Side-chain choices in a minibinder against an AIG2-like domain protein

The target was the gamma-glutamylcyclotransferase AIG2-like domain-containing protein from an Acidimicrobiaceae bacterium.

Target sequence: MEALAVYGTLAPGEKNHWVLSRIGGEWCTGTVRGYTFEITWGAAEGYEGFVADESGGLVQVAVLRSSQLANRWREIDDFEGAGYERRSVDVTLGSGAVVAAQIYVALTDS

Starting minibinder, 86 residues: GPLPAERLRVIKFQLKTKKGETINLVALALKGKSGTAKGTIEKSGKVSNKNKEGLHLKPQTPELPATIKFEIKVSKKGTVTAKEIQ

Structure prediction before any mutation:
Amino acid sequence: MEALAVYGTLAPGEKNHWVLSRIGGEWCTGTVRGYTFEITWGAAEGYEGFVADESGGLVQVAVLRSSQLANRWREIDDFEGAGYERRSVDVTLGSGAVVAAQIYVALTDS
Amino acid sequence: GPLPAERLRVIKFQLKTKKGETINLVALALKGKSGTAKGTIEKSGKVSNKNKEGLHLKPQTPELPATIKFEIKVSKKGTVTAKEIQ
């Protein structure tokens, strides 16, 4: 069972959710620590990025939990492109449960 | 996604207000670029800013007694200077 946390256009009801909509699984909501930012340059204007940071605020995410994700990561990675990397984070669900999920983050040099 | 492959610096810095308060802030700046930004911190702690160099500002402070306007400058090495302005 794998999980993907999303904060931008891949979320349910958002512009690019079609990338994920055929992956069977369960959607829920949760929070992760960090910062979102709106991209204000180039062809990416209007898209969001995320930087994970334990000292950050709570960022609301939608979480897909699905056994089918294991066979779809390459496709999703290709859609996101080279400006993001995928990493594991802990997501606190509405129940208080903490689950590990993959999330696409902006590249940083920290 | 449409993000460029350029890396960001996460720069934690402090703004000292004219009243002597210290506000913890975060700048997200493109690596190797210098720039300036002006922004506003609302009483709620919400930060807004405009910039052309890929700077983004996020607060790490609770509510404030008053709205604060500020300016920051970021060097190519990631050094931040900040001041309250009118």

All structures and binding effects described here were predicted by computer, and none was measured.

Candidate 1. With p.Lys12Trp + p.Leu28Thr, the design came out behind the starting binder in the prediction. Lys12, on the binder's first strand, had formed a salt bridge with target Asp53 and a hydrogen bond to Ser55. Leu28, on the second strand, had rested against target Phe37 and Val51. The candidate could not be placed reliably on the target, and either the lost charge or the reduced hydrophobic surface might have been responsible.

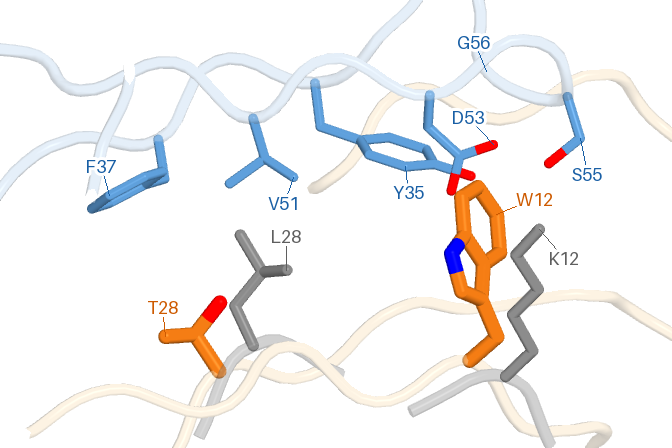
p.Lys12Trp + p.Leu28Thr overlaid on the earlier pose, with old side chains in gray, new ones in orange, and target residues, including Phe37, Val51, Asp53 and Ser55, in blue. In every panel, a dashed line is a polar contact in that particular model; the text follows the consensus of the predictions, so the two can differ.

Candidate 2. The pair p.His56Lys + p.Lys58Phe, both on the binder's fifth strand, finished about level in the prediction. His56 had lain against target Phe37, whereas lysine only grazed Glu38 and Thr40. Phe58 kept the contact with target Tyr35, while binder Arg7 lost its hold on target Thr108. Gains and losses may have cancelled, and the starting design remained the running best.

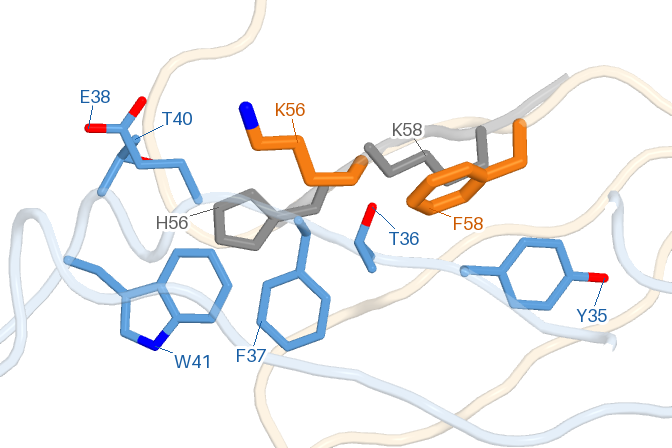
p.His56Lys + p.Lys58Phe near target Tyr35, Phe37, Glu38 and Thr40.

Candidate 3. The changes p.Val26Phe + p.Gln60Arg put the design behind in the prediction. Val26, on the binder's second strand, had touched target Tyr35, and Gln60, in a loop, had hydrogen-bonded to the backbone of target Ser55. Both replacements were larger and may have crowded this area, but no dependable pose emerged to show it.

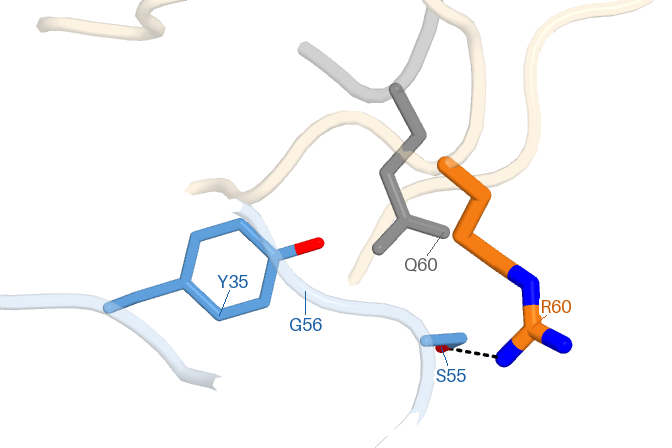
p.Gln60Arg beside target Tyr35, Ser55 and Gly56.

Candidate 4. On its own, p.Pro4Ile came out behind in the prediction. Pro4, in the binder's N-terminal loop, had only brushed target Trp41 and Gly83, so its contacts did not explain why the candidate lacked a convincing pose. Proline restricts the backbone, and it may have helped hold the loop in a useful shape.

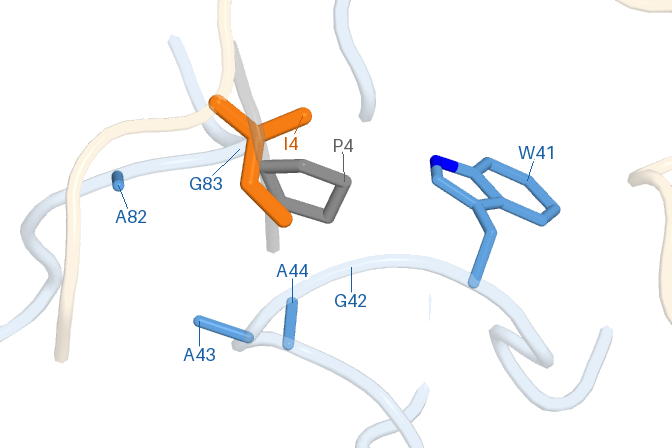
p.Pro4Ile near target Trp41, Ala82 and Gly83.

Candidate 5. For p.Pro2Lys + p.Glu6Lys + p.Leu30Pro, the prediction was essentially a tie, and the running best stayed. In the binder's N-terminal loop, Lys2 met target Tyr47 as proline had, and position 6 remained at the fringe near target Leu107. On the second strand, Pro30 still touched target Trp41, although binder Leu28 lost target Val51. The new lysines found no acidic partners, which may be why their charge brought no evident benefit.

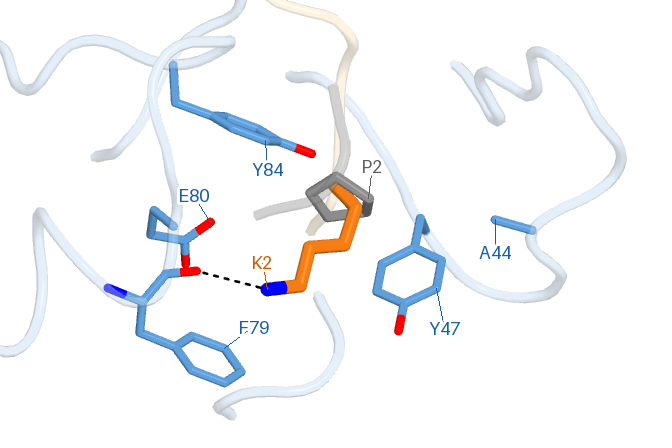
p.Pro2Lys with target Ala44, Tyr47, Phe79 and Glu80.

Candidate 6. The combination p.Leu3Tyr + p.Lys12Tyr + p.Lys58Val fell behind in the prediction. Leu3, in the binder's N-terminal loop, had nestled among target Ile39, Gly83, Tyr84 and Ala106, where a tyrosine might have been too bulky. Tyr12 could not reproduce the salt bridge to target Asp53, and Val58 had less reach than the lysine that had met target Tyr35. With no trustworthy pose, these possibilities could not be separated.

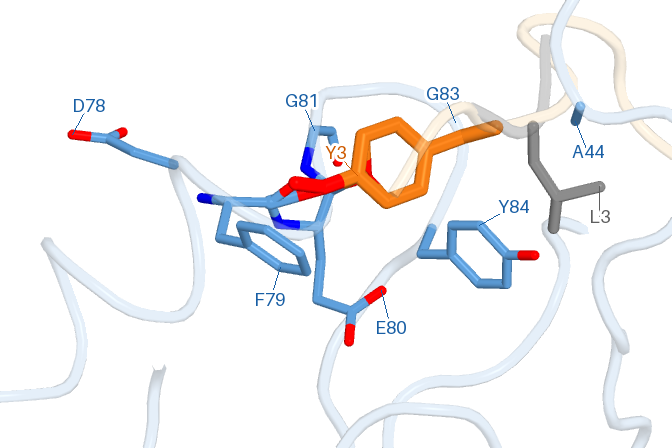
p.Leu3Tyr near target Ala44, Phe79, Gly83 and Tyr84.

Candidate 7. With p.Leu8Ile + p.Leu30Phe, the design came out ahead in the prediction and became the running best. Ile8, on the binder's first strand, kept leucine's contact with target Phe37 and its backbone hydrogen bonds to Leu107 and Asp109. Phe30 reached target Ile39 as well as Trp41, plausibly because a ring covered more of this hydrophobic patch. Binder Leu3 also gained target Phe37, Arg9 formed a salt bridge with target Asp109, and His56 hydrogen-bonded to the backbone of target Glu38, while Leu28 lost target Val51. The credit belonged to the pair, since neither change was tested alone.

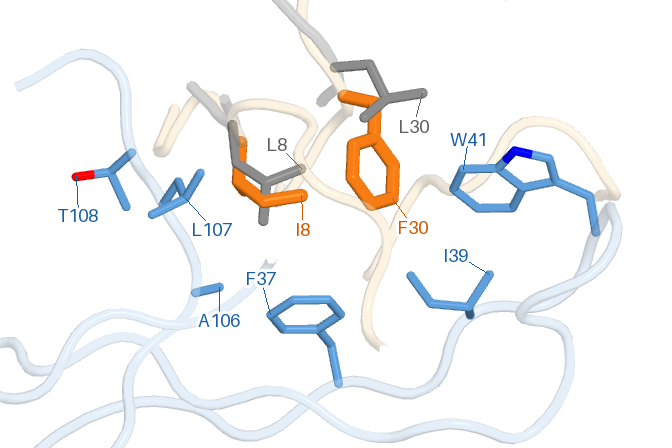
p.Leu8Ile + p.Leu30Phe against target Phe37, Ile39, Trp41 and Leu107.

Candidate 8. A single change, p.His56Trp, came out far ahead in the prediction and was carried forward. On the binder's fifth strand, histidine had touched target Phe37 and Glu38. Tryptophan kept both, along with the hydrogen bond to the Glu38 backbone, and extended to Ile39 and Trp41. Binder Arg9 also packed against target Asp109, and binder Glu53 against target Trp41. The likely explanation was that the larger indole ring covered more hydrophobic surface while still offering a hydrogen-bond donor.

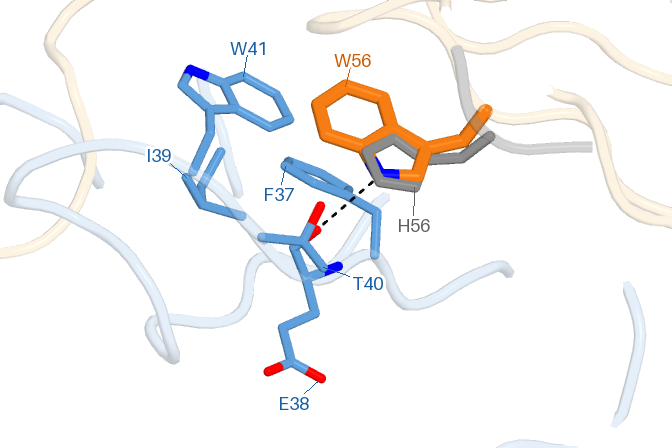
p.His56Trp alongside target Phe37, Glu38, Ile39 and Trp41.

Candidate 9. The prediction placed p.Leu3Pro + p.Trp56Arg far behind the running best. Binder Leu3 and Trp56 had both contacted target Phe37 and Ile39, and the candidate had no reliable pose. Proline offered less reach into the site by target Tyr84, while arginine brought a flexible, charged group to a largely nonpolar patch. Either could have accounted for the drop.

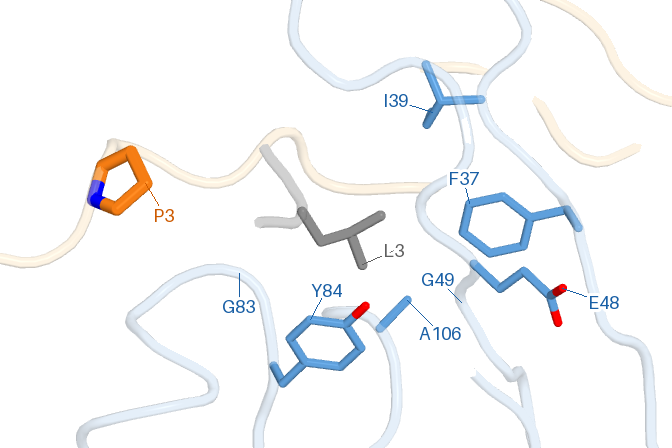
p.Leu3Pro overlaid on the earlier pose, among target Phe37, Ile39, Tyr84 and Ala106.

Candidate 10. Tried alone, p.Ile8Tyr came out far behind in the prediction. The tyrosine kept the first strand's backbone bonds to target Leu107 and Asp109, still touched Phe37 and added Ala106, while binder Val10 gained target Thr108. However, binder Leu3, Arg9 and Glu53 lost their packing against target Phe37, Asp109 and Trp41, respectively. A bulky ring may have unsettled its neighbors at a site that had accommodated leucine and isoleucine.

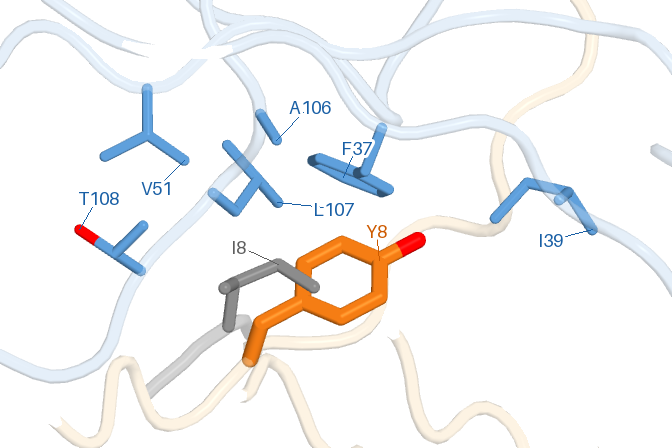
p.Ile8Tyr beside target Phe37, Ile39, Ala106 and Leu107.

Candidate 11. With p.Leu3Val + p.Glu53Asp, the design ended up far behind in the prediction. Both changes shortened a binder loop side chain while preserving its general chemistry. Leu3 had reached target Phe37, Ile39 and Tyr84, and Glu53 had leaned on target Trp41. Lost reach at either position was a plausible cause, though the pose was too uncertain to tell.

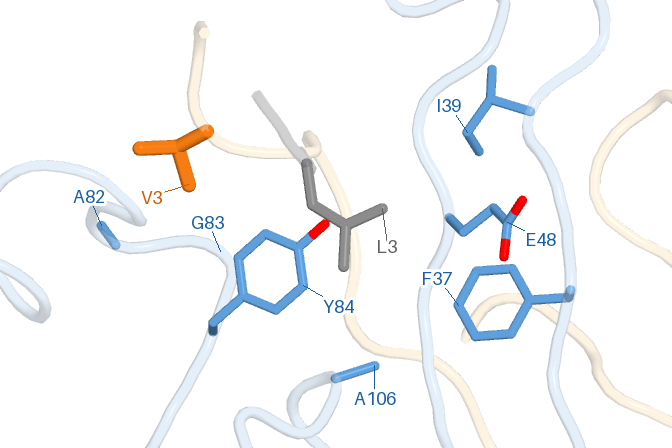
p.Leu3Val overlaid on the earlier pose, near target Phe37, Ile39, Gly83 and Tyr84.

Candidate 12. The set p.Leu3Tyr + p.Glu53Met + p.Gln60Lys trailed far behind in the prediction. These binder loop positions had contacted the target's Ile39 and Tyr84 site, Trp41 and Tyr35, respectively, the last through a hydrogen bond. No credible pose remained. Tyrosine at position 3 had again accompanied a decline, consistent with a poor fit, but it had again come with other changes.

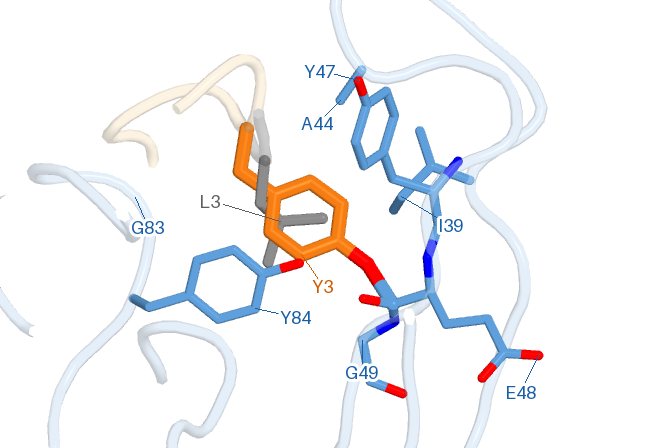
p.Leu3Tyr among target Ile39, Tyr47, Gly83 and Tyr84.

Candidate 13. Combining p.Leu3Pro + p.Val26Phe + p.Pro59Asp left the design far behind in the prediction. The first two changes altered binder contacts with target Ile39 and Tyr84 and with Tyr35, respectively, and each had appeared in an earlier losing candidate. Pro59, on the fifth strand, had hardly reached target Tyr35. The candidate did not settle into a clear pose, so the cause stayed unresolved.

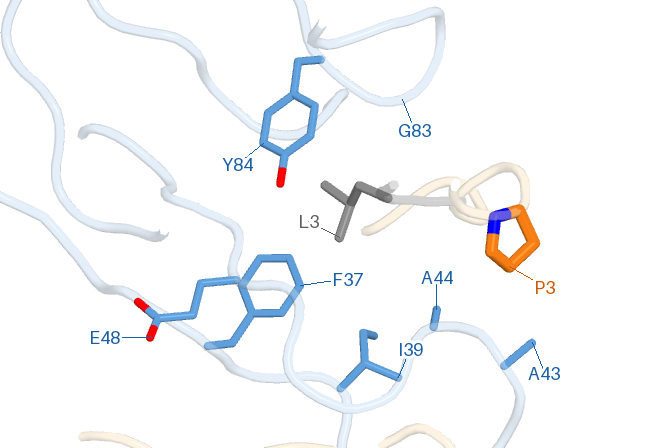
p.Leu3Pro overlaid on the earlier pose, near target Phe37, Ile39, Gly83 and Tyr84.

Candidate 14. The charge reversal p.Glu53Arg came out ahead in the prediction and became the running best. This binder loop position lay against target Trp41 both before and after, and binder Leu3 lost target Phe37, so the contacts did not readily explain the gain. Arginine's positive, flat end group can interact favorably with an aromatic ring, which was one possible reason.

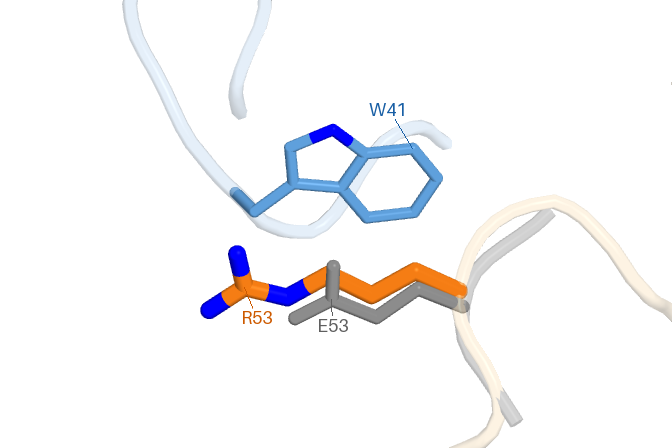
p.Glu53Arg next to target Trp41.

Candidate 15. For p.Arg53Val + p.Gly54Ala + p.Lys58Leu, the predicted result was far behind the running best. In the binder loop, Val53 made no lasting target contact, and position 54 went from skimming target Trp41 to skimming Phe37. Leu58 still touched target Tyr35 but lacked lysine's hydrogen bond to the Thr36 backbone. Binder Trp56 shifted toward target Thr36, losing Ile39, Trp41 and its bond to Glu38. Binder Lys52 picked up target Trp41, but this apparently did not make up for the displaced tryptophan.

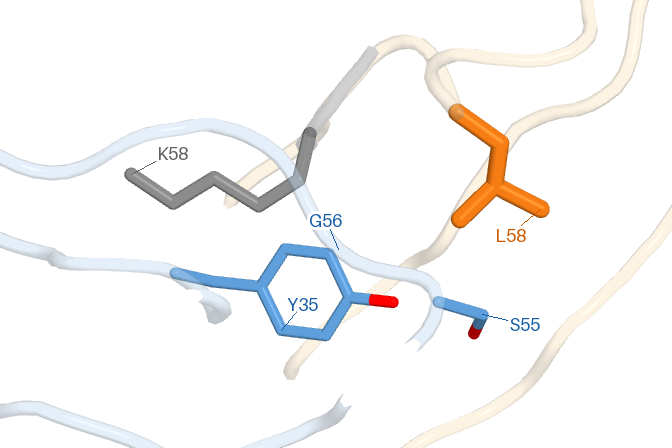
p.Lys58Leu with the old binder overlaid on the new pose, near target Tyr35, Ser55 and Gly56.

Candidate 16. With p.Leu3Met + p.Lys58Tyr + p.Pro59Ser, the design moved ahead in the prediction and the changes were kept. Binder Met3 retained target Ile39, Gly83 and Tyr84 and traded Ala106 for Tyr47 and Glu48, perhaps helped by its long, flexible chain. Tyr58 preserved both the contact with target Tyr35 and the hydrogen bond to the Thr36 backbone. Position 59 had no persistent target contact before or after. Binder Pro2 gained target Ala43, and Leu28 lost target Tyr35. No change could be credited individually.

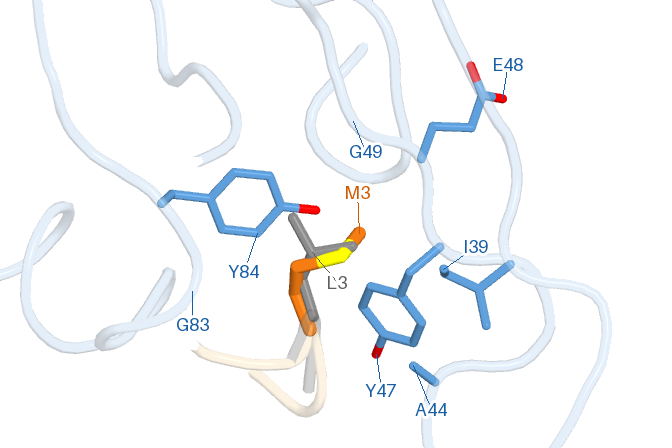
p.Leu3Met surrounded by target Ile39, Tyr47, Glu48, Gly83 and Tyr84.

Candidate 16 was the overall best, far ahead of the start in the prediction and with a confidently modelled interface. It carried p.Leu3Met + p.Leu8Ile + p.Leu30Phe + p.Glu53Arg + p.His56Trp + p.Lys58Tyr + p.Pro59Ser.

Final sequence: GPMPAERIRVIKFQLKTKKGETINLVALAFKGKSGTAKGTIEKSGKVSNKNKRGLWLYSQTPELPATIKFEIKVSKKGTVTAKEIQ

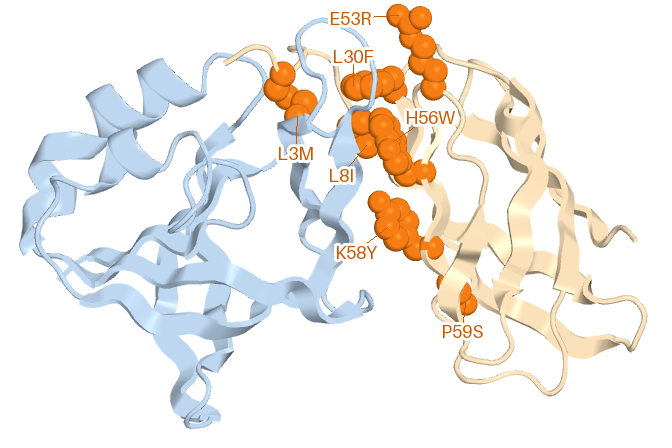
The whole final complex, with the target in pale blue, the binder in pale orange, and side chains that differ from the start as orange spheres.

For this target, the predictions favored broad coverage of the hydrophobic patch formed by Phe37, Ile39 and Trp41. The clearest support was for tryptophan at binder position 56, which also bonded to the backbone of target Glu38. Phenylalanine at 30 fared well together with isoleucine at 8, and arginine did better than glutamate at 53. Binder position 8, whose backbone paired with target Leu107 and Asp109, suited a medium-sized aliphatic residue. Position 3 appeared to need leucine or methionine to reach target Ile39 and Tyr84.

Around that core, the best design placed binder Val26 and Tyr58 against target Tyr35, and binder Leu28 against target Phe37. It also kept salt bridges from binder Lys12 to target Asp53 and from binder Arg9 and Lys31 to target Asp109, along with hydrogen bonds from binder Gln60 to target Tyr35 and Ser55.

The predictions argued most directly against tyrosine at binder position 8 and isoleucine in place of Pro4. On weaker evidence from combined changes, they also disfavored proline, valine or tyrosine at 3, aromatic residues at 12 or 26, short side chains at 53, arginine at 56 and positive charge at 60.